# Fitting a nanobody to a bacterial SinR family protein

How can one binder suit a surface that mixes charged, polar and hydrophobic groups? This site on a bacterial SinR family protein spans helices, loops and a strand. Burying its hydrophobic groups is favorable, but each polar group taken out of water needs a new partner.

Target sequence: MAVYVIGYDLDKPGQDYSSLIAEIKGLGSWWHCLDSTWIINTQLTATEVRDALKAKMDANDKLLVAAVGAPGAWSGFDKNCSDWLLKNLH

Starting nanobody (VHH): QWQLVESGGGLVQAGGSLRLSCTASGFTDDIVRMGWYRQTAGNEREWVAFILYSGTAFYADSVKGRFTISRDNAKNTVYLQMNSLKPEDTAVYYCAANSERNPDFSWGQGTPVTVSS

Here is the predicted structure of the unmutated complex.
Amino acid sequence: MAVYVIGYDLDKPGQDYSSLIAEIKGLGSWWHCLDSTWIINTQLTATEVRDALKAKMDANDKLLVAAVGAPGAWSGFDKNCSDWLLKNLH
Amino acid sequence: QWQLVESGGGLVQAGGSLRLSCTASGFTDDIVRMGWYRQTAGNEREWVAFILYSGTAFYADSVKGRFTISRDNAKNTVYLQMNSLKPEDTAVYYCAANSERNPDFSWGQGTPVTVSS
């Protein structure tokens, strides 16, 4: 299992990106408690995550997948968001 | 919340095949990920395969080329076709799924598979 932060810039923000969002949610247990930041816990490598998400993006879109772990600190999240981080961010 | 019901486990000789199925019921939103894990006594659950709503499938190295995962989105059912079975594949096989709103897996009760030599 590995934990990744996922960040992206979408070149055409008015387009329907529901397939990208469904793909992120399917790649692992997921956290989306910031507007433009996802964290997932998954069995996949960073390369496998990147390739799956690229398939749902345009050539001009930008994507980062990076491994993350403890230590972490956060503030201002509700119970569900905080509990996920306590469970998954090691 | 919802239930996951596995079927298709049993006893089979090495080199044989089984097809597992798992149906999710009681859901209110789309199931974005369905998969299979397995567990032997005294060990943690081991990932086997999972499949996304899109049909994209991923496999553990130990089963690549022998197992095929598929899903029927209209029935919320996932299948695991297990070919060329080995005694090492003996385990309890668990179905797992998560919906668009729940980031964590829900689990089935498991179906035992025994592969004899």

All structures and binding outcomes here are computed rather than measured. Each candidate is made from the reference, the best design so far, and compared with it. Numbering is sequential along each chain and follows no antibody scheme. Target residues are marked as such; all others belong to the nanobody, whose binding loops are CDR1, CDR2 and CDR3.

## Candidate 1

Problem: What follows from changing arginine 33 to glycine and phenylalanine 58 to tyrosine?

Solution: The candidate underperforms in silico. In the reference, Arg33 in CDR1 rests on target Gly26 and Gly28, and Phe58 in CDR2 covers target Leu27 and Leu44. The new complex cannot be placed reliably, leaving the cause open.

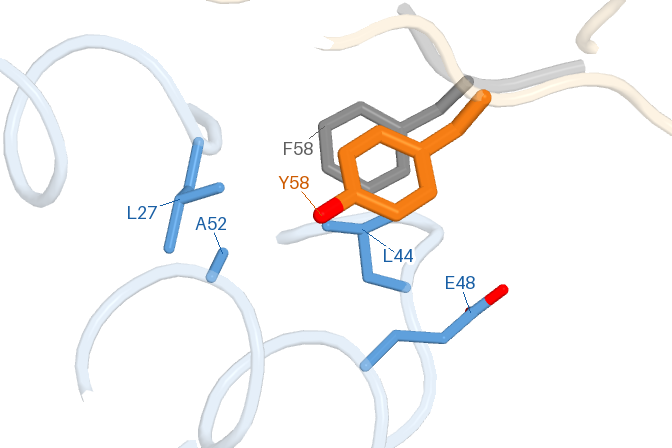
Phenylalanine 58 to tyrosine near target Leu27 and Leu44, with the old side chain gray, the new one orange and target residues blue. Throughout, dashed lines are the polar contacts of just the one model drawn; the discussion ignores those that don't recur across predictions.

## Candidate 2

Problem: How does asparagine 98 to arginine, in CDR3, fare?

Solution: It is predicted to bind far more tightly and becomes the reference. Asn98 hydrogen-bonds to the backbone of target Lys25; Arg98 also reaches the backbones of target Gly26 and Gly28 and lies against the latter. Its long, donor-rich side chain probably suits the carbonyls exposed where the helix ends.

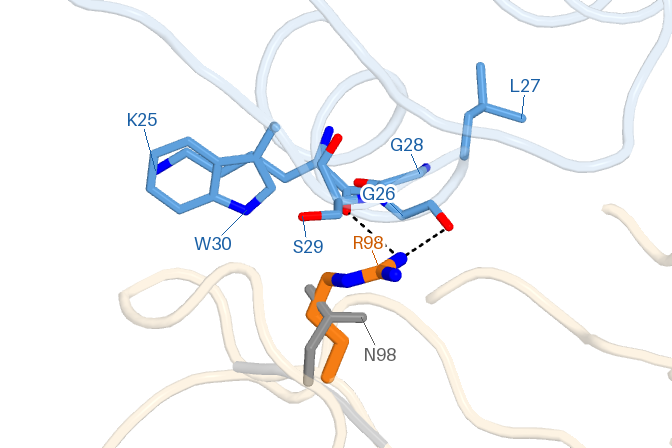
Asparagine 98 to arginine beside target Lys25, Gly26 and Gly28.

## Candidate 3

Problem: What about arginine 33 to asparagine, serine 54 to lysine and proline 103 to glutamine?

Solution: The set is predicted to be very harmful. In the reference, Arg33 bonds to the target backbone, Ser54 bonds to target Glu23, and Pro103 lies against target Ser29 and Trp30. No dependable structure emerges to show which substitution matters.

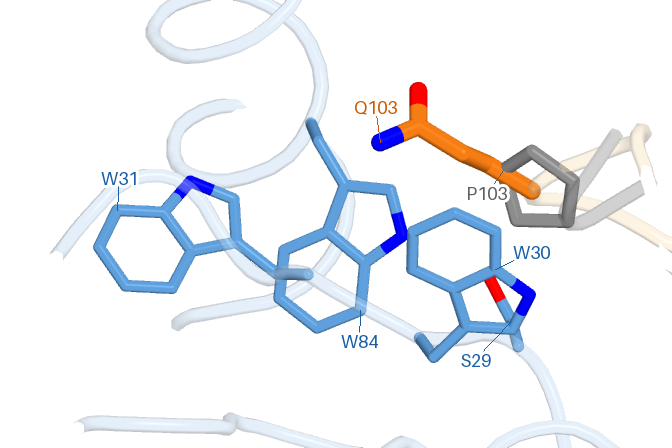
Proline 103 to glutamine near target Ser29 and Trp30.

## Candidate 4

Problem: How do threonine 56 to arginine, asparagine 102 to phenylalanine and phenylalanine 105 to aspartate fare together?

Solution: The candidate outperforms the reference in silico and replaces it. Position 56 trades a hydrogen bond to target Glu23 for packing against target Ala52. Phe102 makes a backbone hydrogen bond to target Trp30, which Asn102 only grazes, while position 105 has no lasting contact either way. Arg33 and Tyr37 gain bonds to target Gln43. The credit cannot be divided.

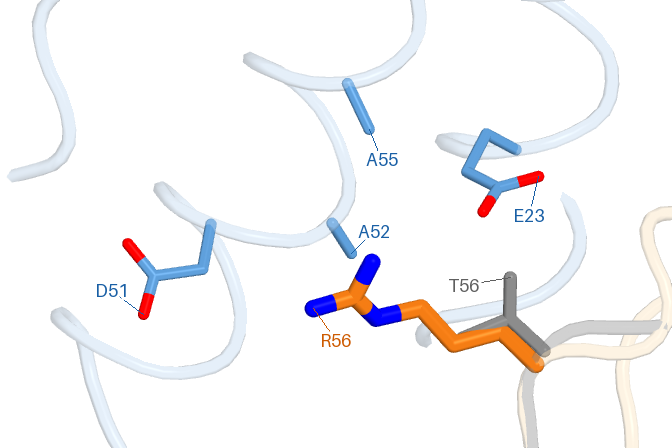
Threonine 56 to arginine near target Glu23 and Ala52.

## Candidate 5

Problem: What comes of arginine 33 to serine, arginine 56 to tyrosine and serine 99 to threonine?

Solution: Predicted binding is much weaker. Ser33 keeps the backbone bond to target Gly26 but loses those to target Leu27 and Gln43. Position 56 shifts from target Ala52 to target Ala55, and Thr99 merely brushes target Trp30. Any of the substitutions could contribute.

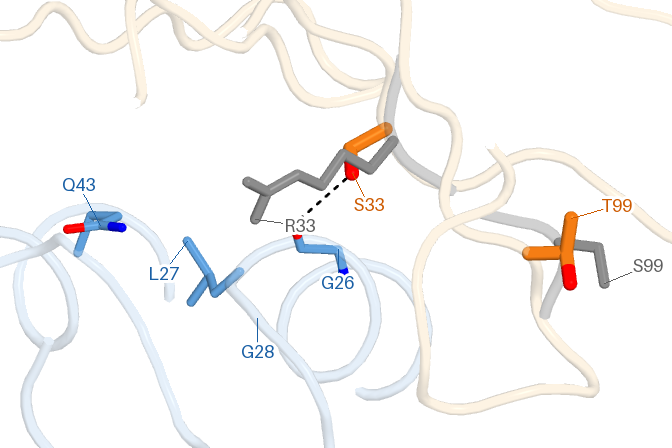
Arginine 33 to serine and serine 99 to threonine, with target Gly26 and Gln43.

## Candidate 6

Problem: What does arginine 33 to serine do alone?

Solution: It underperforms in silico. The shorter side chain again reaches target Gly26 but misses target Leu27 and Gln43, and the bonds from Arg98 rearrange. The decline is milder than in candidate 5, suggesting that the other substitutions there add a cost.

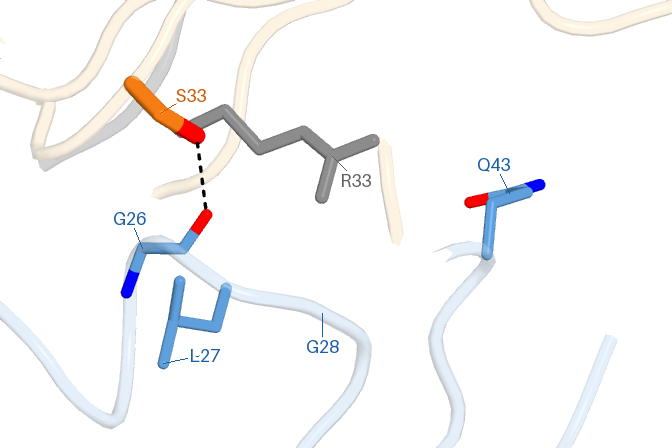
Arginine 33 to serine beside target Gly26, Leu27 and Gln43.

## Candidate 7

Problem: What happens with phenylalanine 50 to tryptophan and phenylalanine 102 to methionine?

Solution: The pair underperforms badly in silico. Trp50 spreads beyond target Leu44 to target Leu27 and Gln43, but Arg33 and Tyr37 lose their bonds to that glutamine, and Met102 lets go of target Trp30. The larger ring may crowd its polar neighbors, though its effect is not isolated.

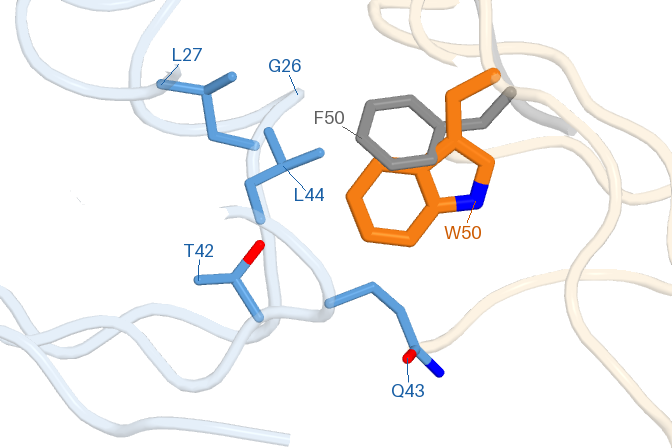
Phenylalanine 50 to tryptophan near target Leu27, Gln43 and Leu44.

## Candidate 8

Problem: How does arginine 56 to tyrosine fare with proline 103 to glutamate?

Solution: This candidate is predicted to bind far more weakly. Tyr56 covers more helix, at target Asp51, Ala52 and Ala55, but Glu103 loses proline's backbone bond to target Ser29 and its packing against target Trp30. A flexible, charged residue may be a poor replacement for a rigid, nonpolar ring, although Tyr56 could share the blame.

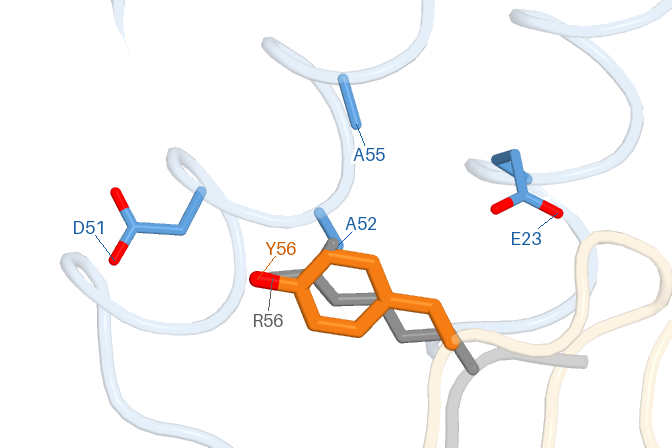
Arginine 56 to tyrosine near target Asp51, Ala52 and Ala55.

## Candidate 9

Problem: What results from arginine 33 to aspartate, phenylalanine 50 to tyrosine and phenylalanine 58 to methionine?

Solution: The combination is predicted to be very harmful, and its binding geometry is uncertain. Aspartate cannot donate arginine's hydrogen bonds, and both rings covering target Leu44 are altered, so several causes are plausible.

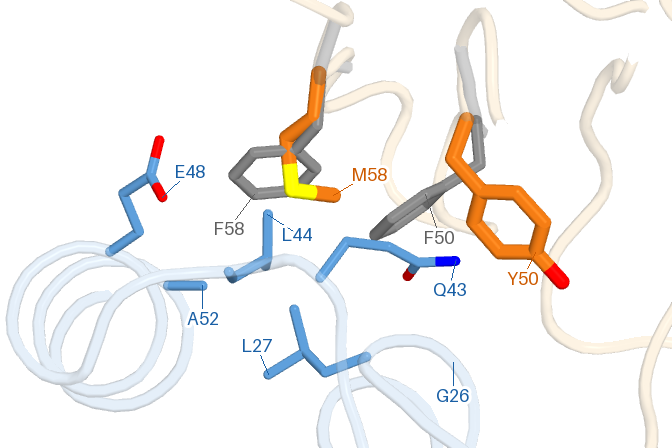
Phenylalanine 58 to methionine and phenylalanine 50 to tyrosine, laid onto the reference pose near target Leu27 and Leu44.

## Candidate 10

Problem: What if arginine 33 to serine accompanies phenylalanine 102 to tyrosine?

Solution: Predicted binding is weaker. Ser33 lacks arginine's bonds to target Leu27 and Gln43, and Tyr102 only skims target Trp30, without the backbone bond. The outcome resembles candidate 6, so tyrosine offers no evident rescue.

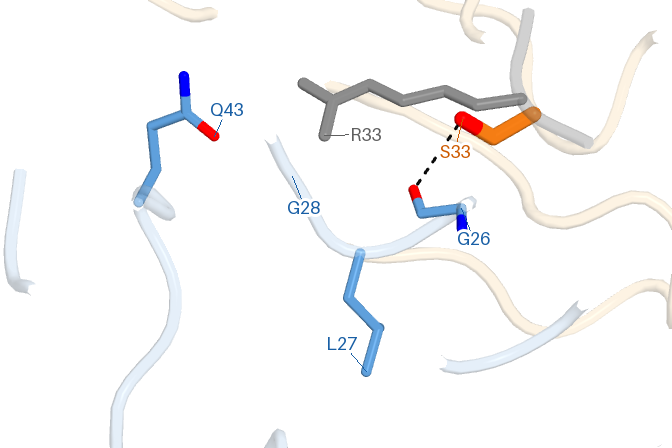
Arginine 33 to serine near target Gly26, Leu27 and Gln43.

## Candidate 11

Problem: What is the effect of arginine 98 to lysine with aspartate 104 to serine?

Solution: The pair underperforms in silico. Lys98 still touches target Gly28 but makes none of arginine's backbone bonds, and Ser104 drops the bond to target Ser29. Positive charge alone seems unable to reproduce arginine's contacts, though either loss could explain the outcome.

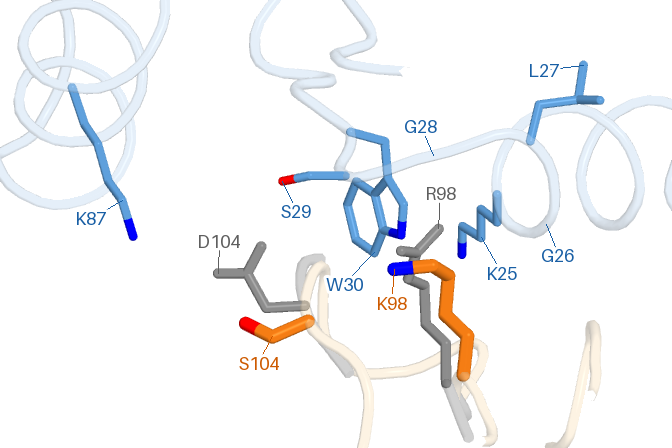
Arginine 98 to lysine and aspartate 104 to serine near target Lys25, Gly28 and Ser29.

## Candidate 12

Problem: What does the charge reversal arginine 101 to glutamate do?

Solution: It is predicted to be harmless, with no clear gain, so the reference stays. Both residues only graze target Trp30, which may explain the indifference to charge. The backbone bond from Phe102 to that tryptophan disappears at no apparent cost.

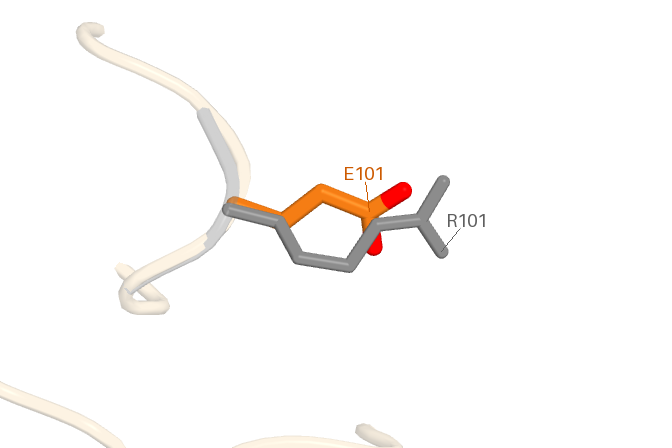
Arginine 101 to glutamate, with no target residue close enough to be drawn.

## Candidate 13

Problem: How do phenylalanine 50 to asparagine and phenylalanine 58 to asparagine fare?

Solution: They underperform by a wide margin in silico. Asn50 loses target Leu44, while Asn58 keeps it but loses target Leu27. Small polar amides probably cover these leucines poorly, and a new salt bridge from Arg56 to target Glu23 does not compensate.

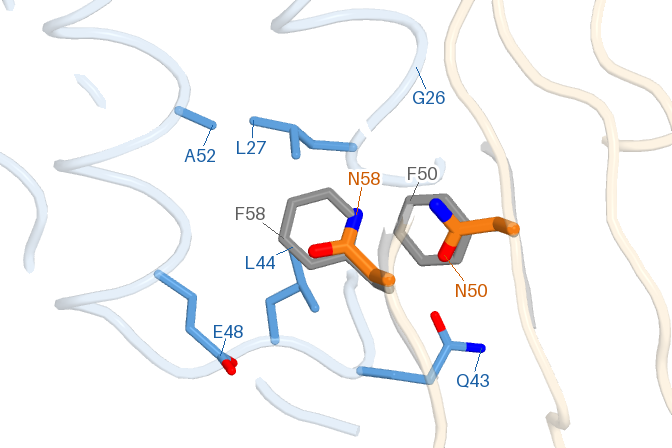
Phenylalanines 50 and 58 to asparagine beside target Leu27 and Leu44.

## Candidate 14

Problem: What about phenylalanine 50 to arginine?

Solution: Much weaker binding is predicted. Arg50 exchanges packing against target Leu44 for a hydrogen bond to target Gln43, while Arg33 loses its bonds to target Leu27 and Gln43. A charge beside the leucines likely costs more than the new bond repays.

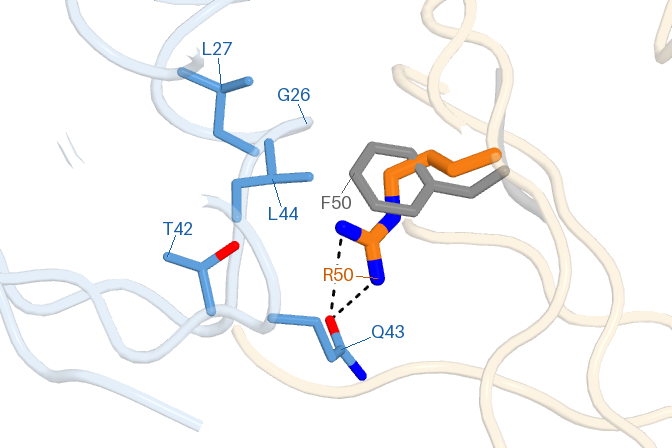
Phenylalanine 50 to arginine near target Gln43 and Leu44.

## Candidate 15

Problem: What follows from arginine 98 to leucine and arginine 101 to serine?

Solution: The pair is predicted to be very harmful. Leu98 rests on target Gly26, but its side chain cannot bond to the backbone of target Lys25 or Gly28. Ser101 stays peripheral, at a position that tolerates glutamate, so Leu98 is the likelier cause.

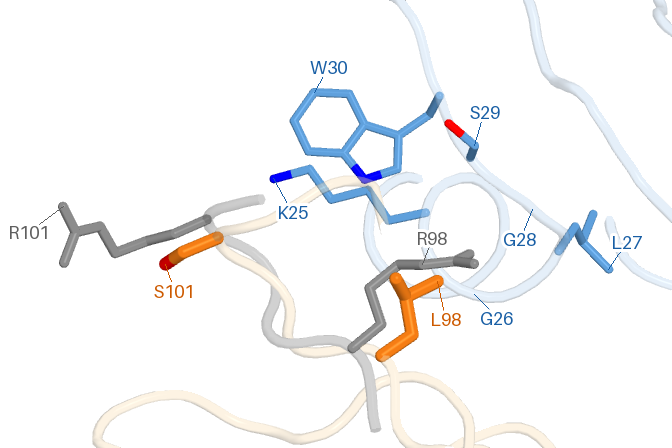
Arginine 98 to leucine and arginine 101 to serine, with target Gly26, Gly28 and Trp30.

## Candidate 16

Problem: How does a candidate with arginine 33 to lysine, serine 54 to asparagine and proline 103 to leucine compare?

Solution: It falls far short in silico and yields no trustworthy pose. As in candidate 3, partners of target Gly26, Glu23 and Trp30 change together, so their effects cannot be separated.

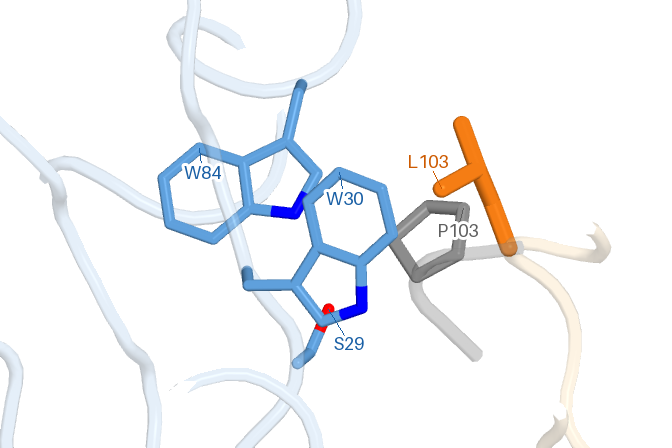
Proline 103 to leucine, laid onto the reference pose near target Ser29, Trp30 and Trp84.

## Candidate 17

Problem: What comes of aspartate 30 to isoleucine with arginine 33 to serine?

Solution: The candidate is predicted to bind more tightly and becomes the reference. Ser33 holds only target Gly26, and Pro103 gains contact with target Trp84. Since Ser33 alone underperforms in candidate 6, the gain points to Ile30, at least in this pairing. Neither Asp30 nor Ile30 makes lasting contact with the target, so the contacts do not explain why.

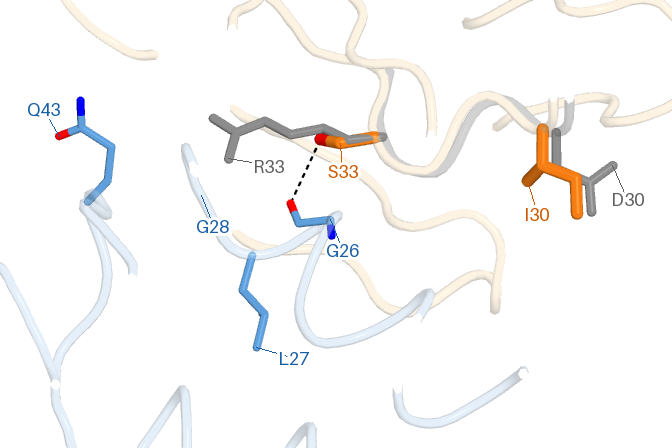
Arginine 33 to serine and aspartate 30 to isoleucine, with target Gly26 and Gln43.

## Candidate 18

Problem: What does arginine 98 to leucine do alone?

Solution: It is predicted to bind far more weakly. Leu98 keeps the packing against target Gly28 but loses the backbone bonds to target Lys25, Gly26 and Gly28. No other contacts change, which suggests that these bonds account for much of arginine's value.

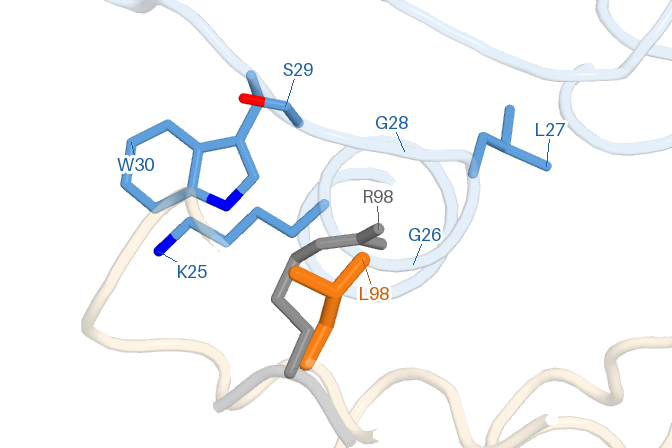
Arginine 98 to leucine beside target Lys25, Gly26 and Gly28.

## Candidate 19

Problem: What results from leucine 52 to tyrosine, serine 54 to glycine and arginine 98 to serine?

Solution: The set underperforms severely in silico, with no reliable structure. In the reference, Leu52 lies against target Glu23, Gly26 and Leu27, and Ser54 bonds to that glutamate. Losing Arg98 could be enough, but the CDR2 substitutions may contribute.

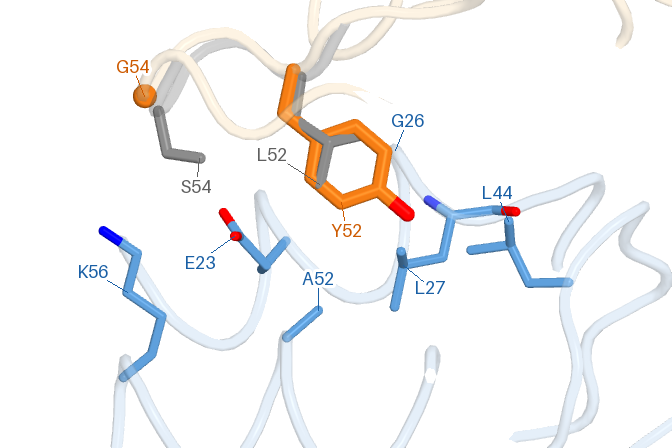
Leucine 52 to tyrosine and serine 54 to glycine, laid onto the reference pose near target Glu23, Gly26 and Leu27.

## What this target wants

Candidate 17 is the best overall and far outperforms the start in silico. It carries Ile30, Ser33, Arg56, Arg98, Phe102 and Asp105, and its interface is confidently modelled.

Final sequence: QWQLVESGGGLVQAGGSLRLSCTASGFTDIIVSMGWYRQTAGNEREWVAFILYSGRAFYADSVKGRFTISRDNAKNTVYLQMNSLKPEDTAVYYCAARSERFPDDSWGQGTPVTVSS

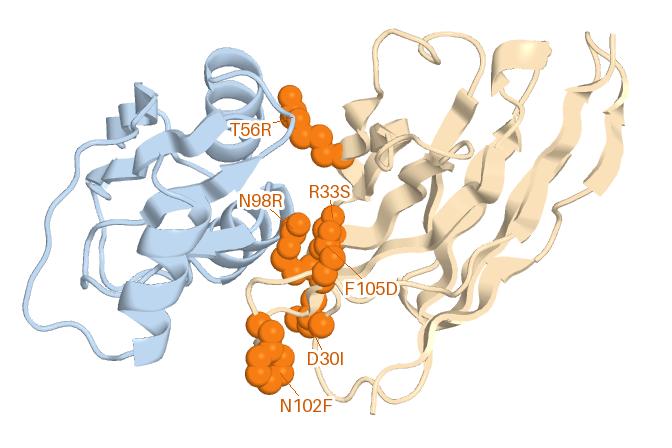
The final complex, with the target pale blue, the binder pale orange and side chains that differ from the start as orange spheres.

The predictions most clearly favor arginine at binder position 98, donating hydrogen bonds to the backbone of target Lys25, Gly26 and Gly28. They also favor phenylalanines at 50 and 58 over target Leu27 and Leu44, with the more direct evidence at 50.

They support keeping hydrophobic Leu52 against the helix, small polar Ser54 at target Glu23 and rigid Pro103 against target Trp30 and Trp84, although these change only alongside other positions. Arg56, Phe102 and Asp105 are favored as a group. At 33, arginine is preferred to serine alongside Asp30, yet Ser33 with Ile30 does better still. Position 101 accepts either charge.

The predictions argue against leucine at 98, arginine at 50 and paired small amides over the target's leucines. Broader packing is no guarantee either: the candidates carrying Trp50 or Tyr56 all fare much worse in silico.